Researcher: The target is an archaeal protein containing an AMP-dependent ligase C-terminal domain, and the site spans helices and an adjoining pair of strands. The binder is a nanobody, and both chains are numbered sequentially.

Target: MAIVKISCPHCEDAVFIEVTEEKGTYGARLKATVLPSDKARLRLFEEVLNDVLERHNGIAPPSIVVMEGSKRGLKQEFVRKTLNSYVNTGKLHIENGNVMR

Starting nanobody: QVQLVESGGGLVQSGDSLRLSCTASGRSISDLILGWYRQAPGKRRELVADIKSSGRTRYADSVKGRFTISRDNTKDTVYLQMNSLKPEDTAVYYCNAFDLDDLRQYWGKGTQVTVSS

Predicted structure:
Amino acid sequence: MAIVKISCPHCEDAVFIEVTEEKGTYGARLKATVLPSDKARLRLFEEVLNDVLERHNGIAPPSIVVMEGSKRGLKQEFVRKTLNSYVNTGKLHIENGNVMR
Amino acid sequence: QVQLVESGGGLVQSGDSLRLSCTASGRSISDLILGWYRQAPGKRRELVADIKSSGRTRYADSVKGRFTISRDNTKDTVYLQMNSLKPEDTAVYYCNAFDLDDLRQYWGKGTQVTVSS
């Protein structure tokens, strides 16, 4: 499963497409689904967060999460806002200035 | 940008209570994650408790049921009520604030808590 960002040349909006593999009767085929931008951004944030935490042995500076999110097309304020929401709801913790599960 | 000043530390006996206070200046604490850390001689600084802007709290296992963190946003102050103190609670206690808007961490200078048996 992959999420692909495509820029609309007419409206300047990003379109997020989820590509999944399905088993068909005669073999594997790909299914593409247009995702709502809010849902796509949250899924991409989750991928970034998981990748960053894995690479940093479960404890990472939040600035790295923001930077990696930006590299993958997320706005920095969105990443910071989502981190804040996750901390305030208990999905993440801050300890000694770092994020962790 | 944020300055933190602790007070309330001291020398007490096992079983006593103490209340630590930490007052912030430079900005409102209402959006900050506030916490108390402690460091005993020869040990790493460890989280004791934190309190999020939502009011959600977290405690170290060693202090659960004995310590209570609280915040008063109108006084820009975070408190740590420490009950049933034990000699192993002896440490320098540091106030901490974390701001997710600028990704910065702020520390107080610390206050000594000594619990004699």

How do they meet?

Modeller: All structures and binding changes here are computational predictions, not observations. The binder's CDR2 gathers around target N88, with R58 forming a salt bridge to target E95. CDR3 covers target P62, L83, V87 and I94, while framework Y37 and L47 meet target N96 and E95.

Researcher: In the first round, are binder substitutions S53I and Q105E an upgrade or a downgrade?

Modeller: A large predicted downgrade, with no reliable binding arrangement. S53 hydrogen-bonds to target N88, and Q105 to the target G97 backbone. Isoleucine lacks serine's hydroxyl and glutamate adds charge, but their effects can't be separated. We keep the starting design.

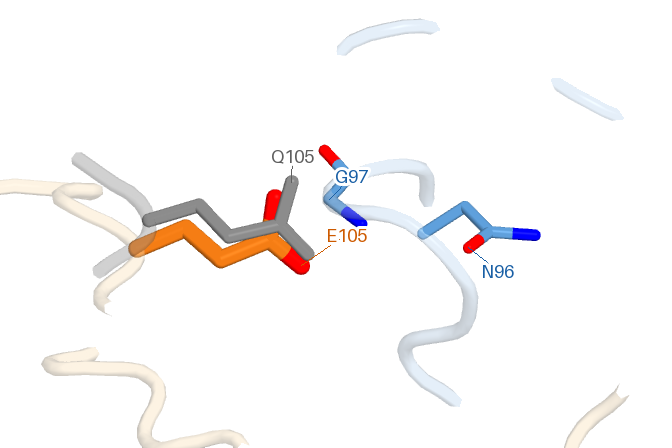
Q105E beside target N96 and G97, with the old side chain gray, the new one orange and target residues blue. Only one of the repeated predictions is pictured each time, with dashes for its possible hydrogen bonds; only those that persist from model to model count as bonds in the text.

Researcher: Are S53L, S54L, R58L and Q105L together expected to enhance or reduce affinity?

Modeller: Expected to reduce it sharply, leaving the placement uncertain. All replace polar residues that bond to target N88, E95 or G97. Leucine's side chain offers neither hydrogen bonds nor charge, so it probably suits this polar rim poorly.

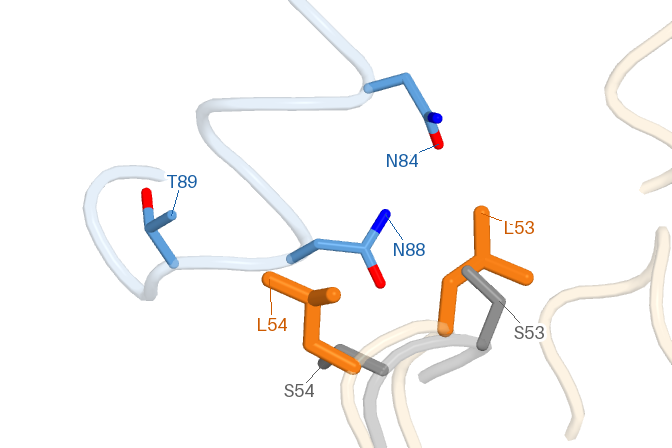
S54L and S53L, overlaid on the earlier pose, near target N84, N88 and T89.

Researcher: Assume I33M, S53P, R56K and L100I are introduced. Is binding predicted to drop?

Modeller: Yes, steeply, and no convincing complex emerges. I33 and L100 share target V87, S53 bonds to target N88, and R56 lies against target T89 and G90. Reshaping so much at once may spoil the fit, but no single culprit stands out.

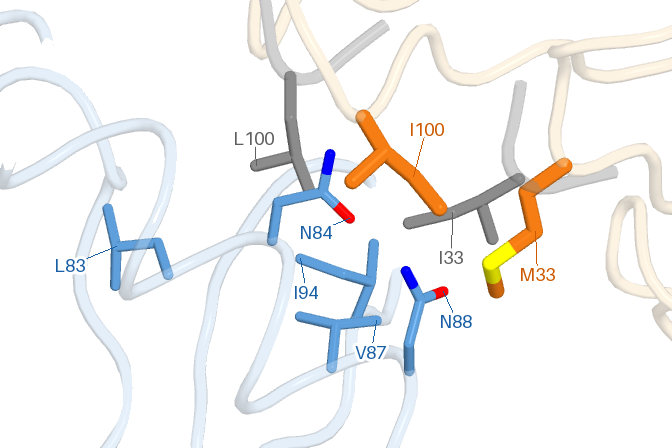
L100I and I33M near target L83, N84, V87 and I94.

Researcher: Would L103F count as affinity-maturing?

Modeller: Yes, predicted affinity improves. Phenylalanine keeps leucine's contacts with target P62, S63 and R80 and also reaches V66. The broader ring plausibly covers more nonpolar surface, although the binder's F98 loses target P62 and L100 trades target L83 for I94. This becomes the current lead.

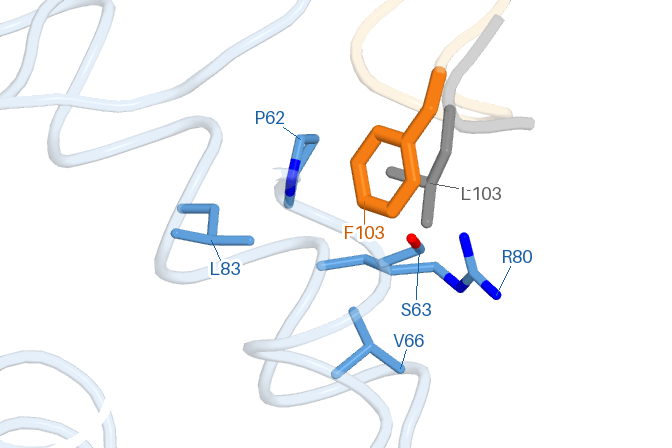
L103F among target P62, S63, V66, R80 and L83.

Researcher: Are F98W and F103Y likely to hurt the interaction?

Modeller: Yes, badly, by prediction, with no dependable docking. F98 rests on target I94 and G97, and F103 on the helical patch around target V66. Both rings grow, and tryptophan may be too bulky, though it isn't tested alone.

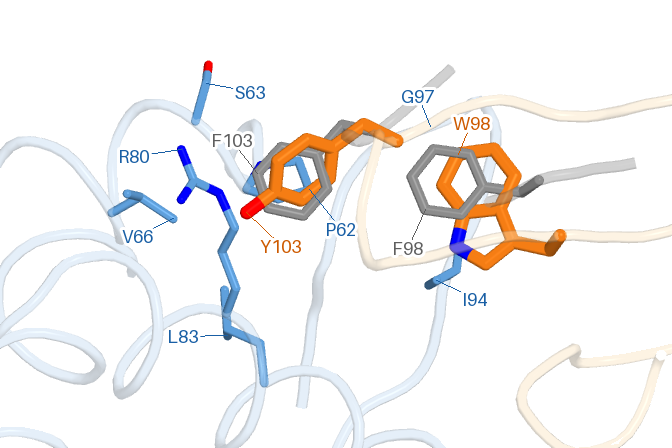
F103Y and F98W near target P62, V66, I94 and G97.

Researcher: Is D101V with D102Q an upgrade or a downgrade?

Modeller: A predicted downgrade. D101 only grazes target R80 and N84, valine grazes just R80, and neither residue at 102 makes lasting contact. The binder's R56 loses a hydrogen bond to the target T89 backbone. Direct contacts explain little, but the aspartates may support the loop's shape or complement R80's charge.

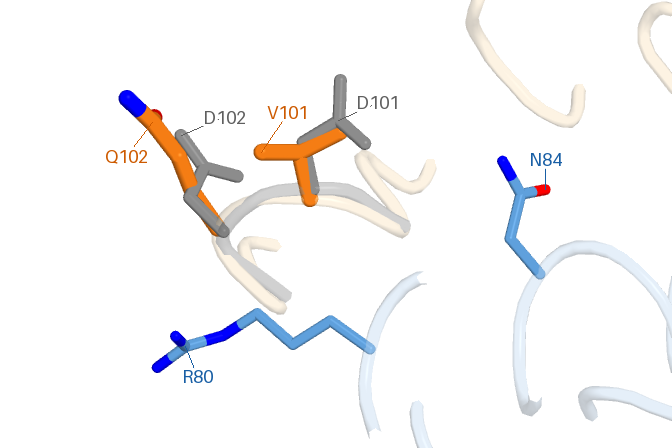
D101V and D102Q near target R80 and N84.

Researcher: Should I33R, K52Q, F98W and D101E enhance or reduce affinity?

Modeller: They're expected to reduce it greatly, and the binder finds no clear position. I33 and F98 both touch target I94, K52 touches target V87, and D101 is peripheral. Arginine's charge and tryptophan's bulk beside a hydrophobic residue are plausible causes, neither isolated.

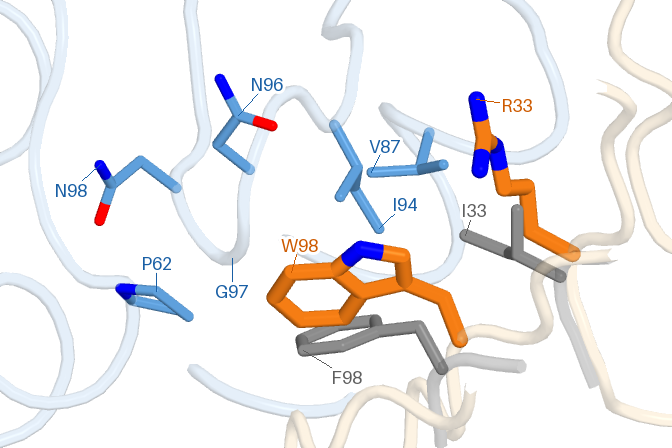
F98W and I33R near target P62, V87, I94 and G97.

Researcher: Suppose we introduce S53L, S54H, F98W and F103V. Does predicted binding drop?

Modeller: Yes, heavily, with no trustworthy pose. The serine hydroxyls beside target N88 disappear, tryptophan returns beside target I94, and valine offers less reach toward target V66. Any of these could contribute.

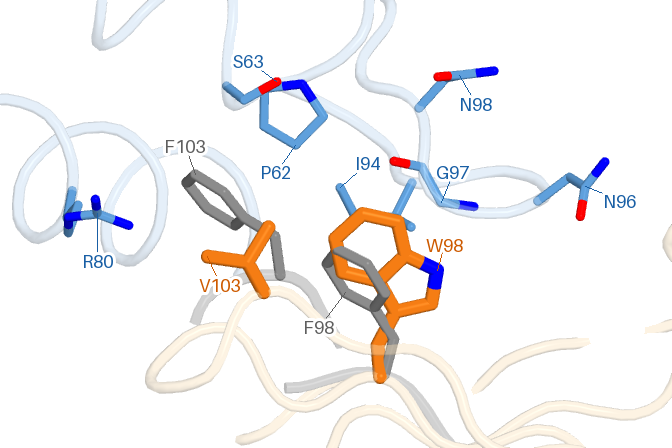
F103V and F98W, overlaid on the earlier pose, near target P62, R80 and I94.

Researcher: Would L100F with Q105E mature affinity?

Modeller: Yes, the prediction improves. F100 retains leucine's contacts with target N84, V87 and I94 and adds L83, suggesting a fuller fit to this hydrophobic patch. E105 keeps the hydrogen bond to the target G97 backbone and sits snugly against that residue. The pair shares the credit and joins F103 in the current lead. Evidently Q105E can be accommodated, despite round one.

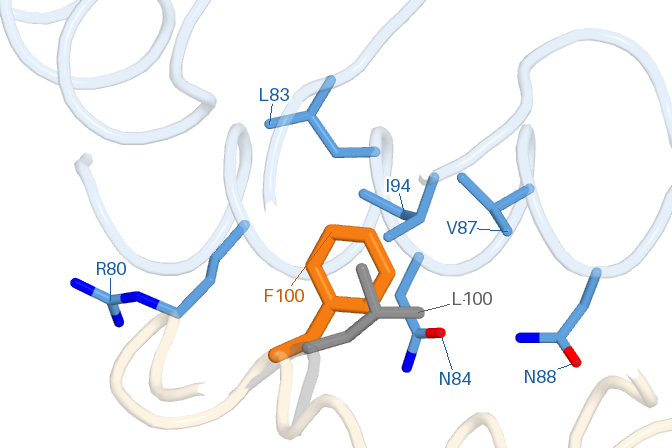
L100F among target L83, N84, V87 and I94.

Researcher: Is the combination K52A, S54D, F100Y and F103Y likely to hurt?

Modeller: Yes, the predicted damage is severe, and the arrangement unresolved. Alanine removes the long chain lying along target V87 and N88, aspartate puts charge at the N88 hydrogen bonds, and both rings gain hydroxyls. The one at 100 might be awkward to bury near target L83.

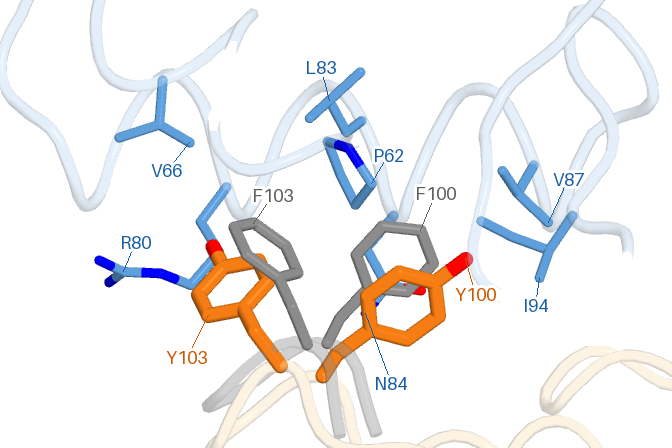
F100Y and F103Y, overlaid on the earlier pose, near target V66, L83, V87 and I94.

Researcher: Is R58Y with F103Y an upgrade or a downgrade?

Modeller: Neither; it's predicted to be a sideways move, so the current lead stays. Y103 touches the same target residues as phenylalanine. Y58 still leans on target H93 but loses the E95 salt bridge and the I94 backbone bond. New contacts, from binder I33 to target I94 and binder F100 to target P62, may compensate.

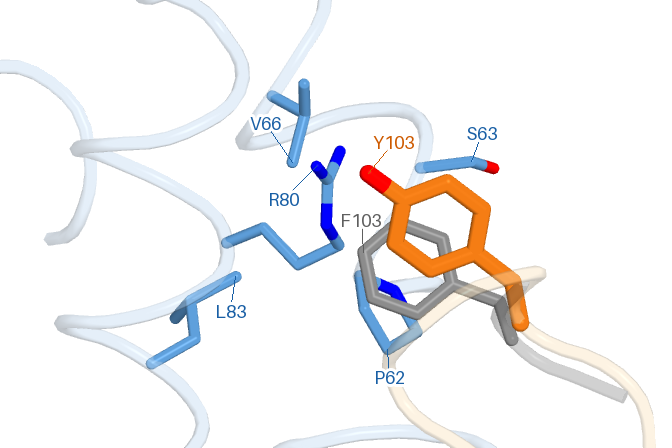
F103Y among target P62, S63, V66 and R80.

Researcher: Are R58S and D101P expected to be enhancing or reducing?

Modeller: Expected to reduce affinity strongly. Serine loses arginine's hold on target H93, I94 and E95, although P101 gains a backbone hydrogen bond to target R80. Since tyrosine was tolerated, position 58 may need enough size to reach H93. Proline could also distort CDR3.

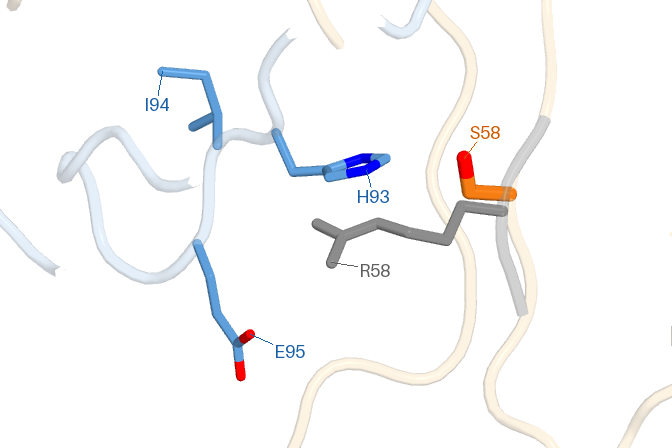
R58S opposite target H93, I94 and E95.

Researcher: Assume I33V, S53P, F98Y and F103L go in. Is binding predicted to drop?

Modeller: No, it's predicted to rise, and all are carried into the current lead. V33 touches target I94 instead of V87. Y98 adds target P62, which L103 gives up while keeping S63, V66 and R80. P53 trades serine's hydrogen bonds for close contact with target N88, while binder S54 and R56 gain bonds to that residue. Proline may brace the loop, though no substitution earns individual credit.

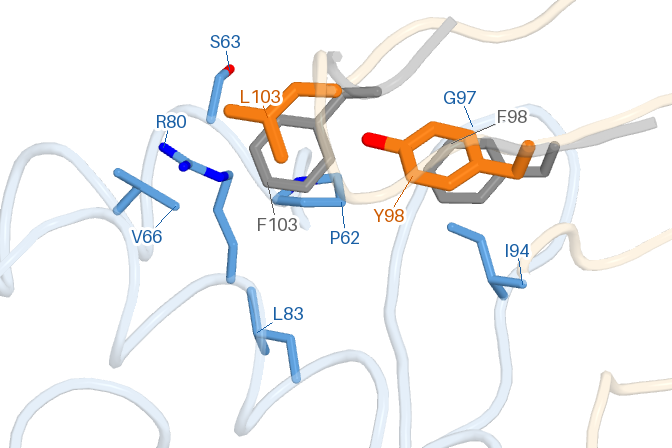
F103L and F98Y near target P62, V66, R80 and I94.

Researcher: Would L103R be affinity-maturing?

Modeller: No, predicted affinity erodes drastically, and no credible complex forms. Leucine sits against target S63, V66 and R80. Arginine would bring positive charge beside R80 and nonpolar V66, which probably explains why uncharged leucine, phenylalanine and tyrosine fit better.

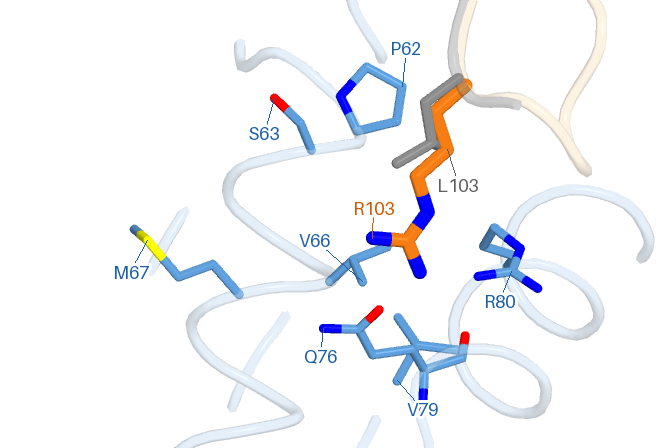
L103R, overlaid on the earlier pose, near target S63, V66 and R80.

Researcher: Are K52Y and E105Y likely to hurt?

Modeller: Yes, they're predicted to hurt greatly, leaving the docking in doubt. K52 lies along target V87 and N88, and E105 bonds to the target G97 backbone. Rigid rings may not fit where these flexible chains do.

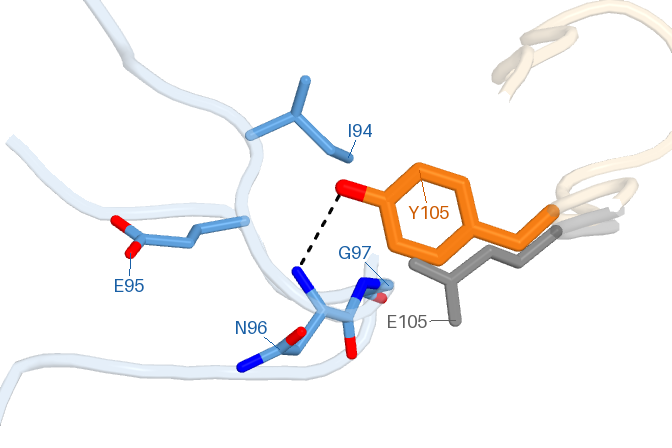
E105Y beside target I94, E95, N96 and G97.

Researcher: Is K52L with D101Y an upgrade or a downgrade?

Modeller: A large predicted downgrade. L52 still touches target V87 and N88, and Y101 merely brushes target R80, as aspartate does. But binder P53 loses its contact with N88, and S54 loses its backbone-mediated bonds there, suggesting that CDR2 is displaced.

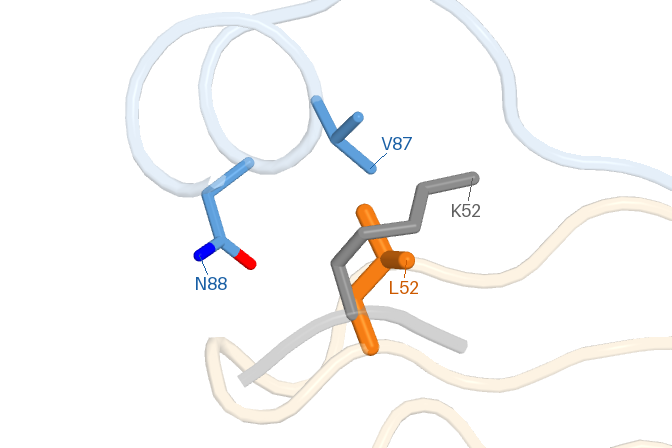
K52L beside target V87 and N88.

Researcher: Is Y98I expected to enhance or reduce affinity?

Modeller: Expected to reduce it severely, with no settled binding mode. Tyrosine spans target P62, I94 and G97, which shorter, branched isoleucine probably cannot do. With tryptophan appearing only in poor variants, a single aromatic ring seems the best fit.

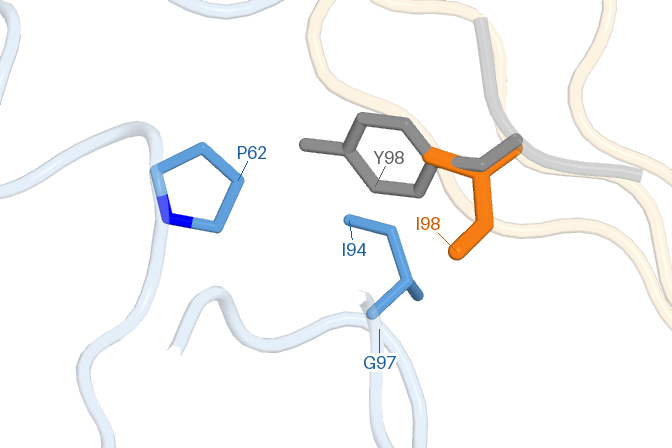
Y98I near target P62, I94 and G97.

Researcher: Suppose P53S, Y98F, F100L and E105Q are introduced. Is binding predicted to drop?

Modeller: Yes, markedly. These restore starting residues, leaving only V33 changed. S53 regains its bonds to target N88, but binder S54 and R56 each lose bonding there. F98 loses target P62, L100 loses target P62, L83 and V99, and Q105 keeps its G97 bond with less surrounding contact. Thinner hydrophobic coverage is a likely contributor.

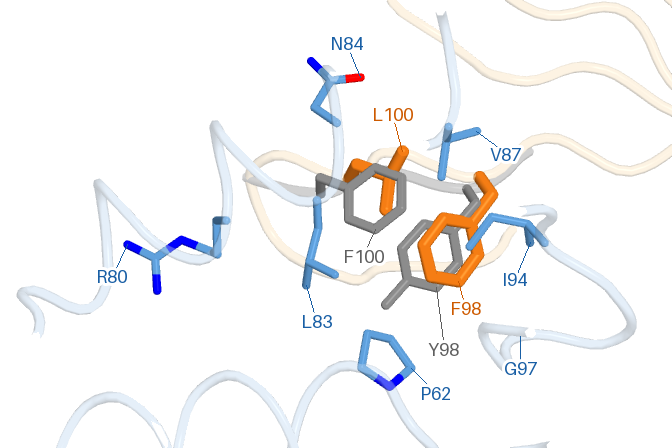
F100L and Y98F near target P62, L83, V87 and I94.

Researcher: Which design is best overall?

Modeller: The lead from round thirteen, carrying I33V, S53P, F98Y, L100F and Q105E. It is predicted to bind far better than the start, with a confidently modelled interface.

Final nanobody: QVQLVESGGGLVQSGDSLRLSCTASGRSISDLVLGWYRQAPGKRRELVADIKPSGRTRYADSVKGRFTISRDNTKDTVYLQMNSLKPEDTAVYYCNAYDFDDLREYWGKGTQVTVSS

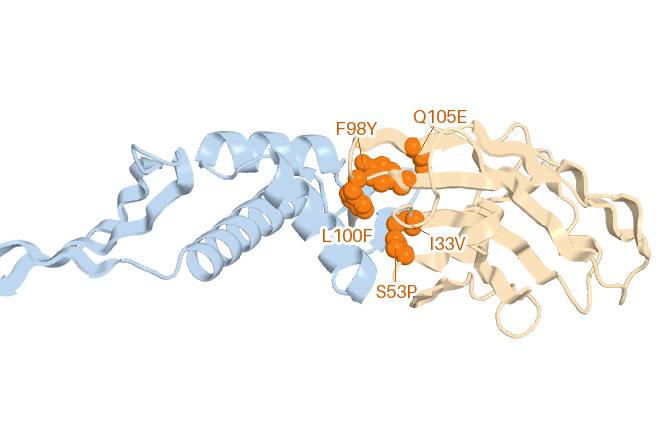
The final complex, with the target pale blue, the binder pale orange and side chains that differ from the start as orange spheres.

Researcher: What does this target want from a binder?

Modeller: The predictions favor single aromatic rings at the center: binder F100 over target L83, V87, I94 and V99, and Y98 across target P62, I94 and G97. Nonpolar V33 sits alongside, and position 103 suits leucine or an uncharged ring near target V66 and R80.

Around target N88, they favor binder K52, P53 and the hydrogen-bonding S54 and R56. Position 58 seems to need a large side chain reaching target H93, with arginine also pairing with E95. Binder E105 and Y37 bond to the target backbone at G97 and N96.

The clearest things to avoid are arginine at 103 and isoleucine at 98. Tryptophan at 98, serine at 58, replacing K52 or S54, and removing the CDR3 aspartates also look unfavorable, though that evidence comes only from combined substitutions.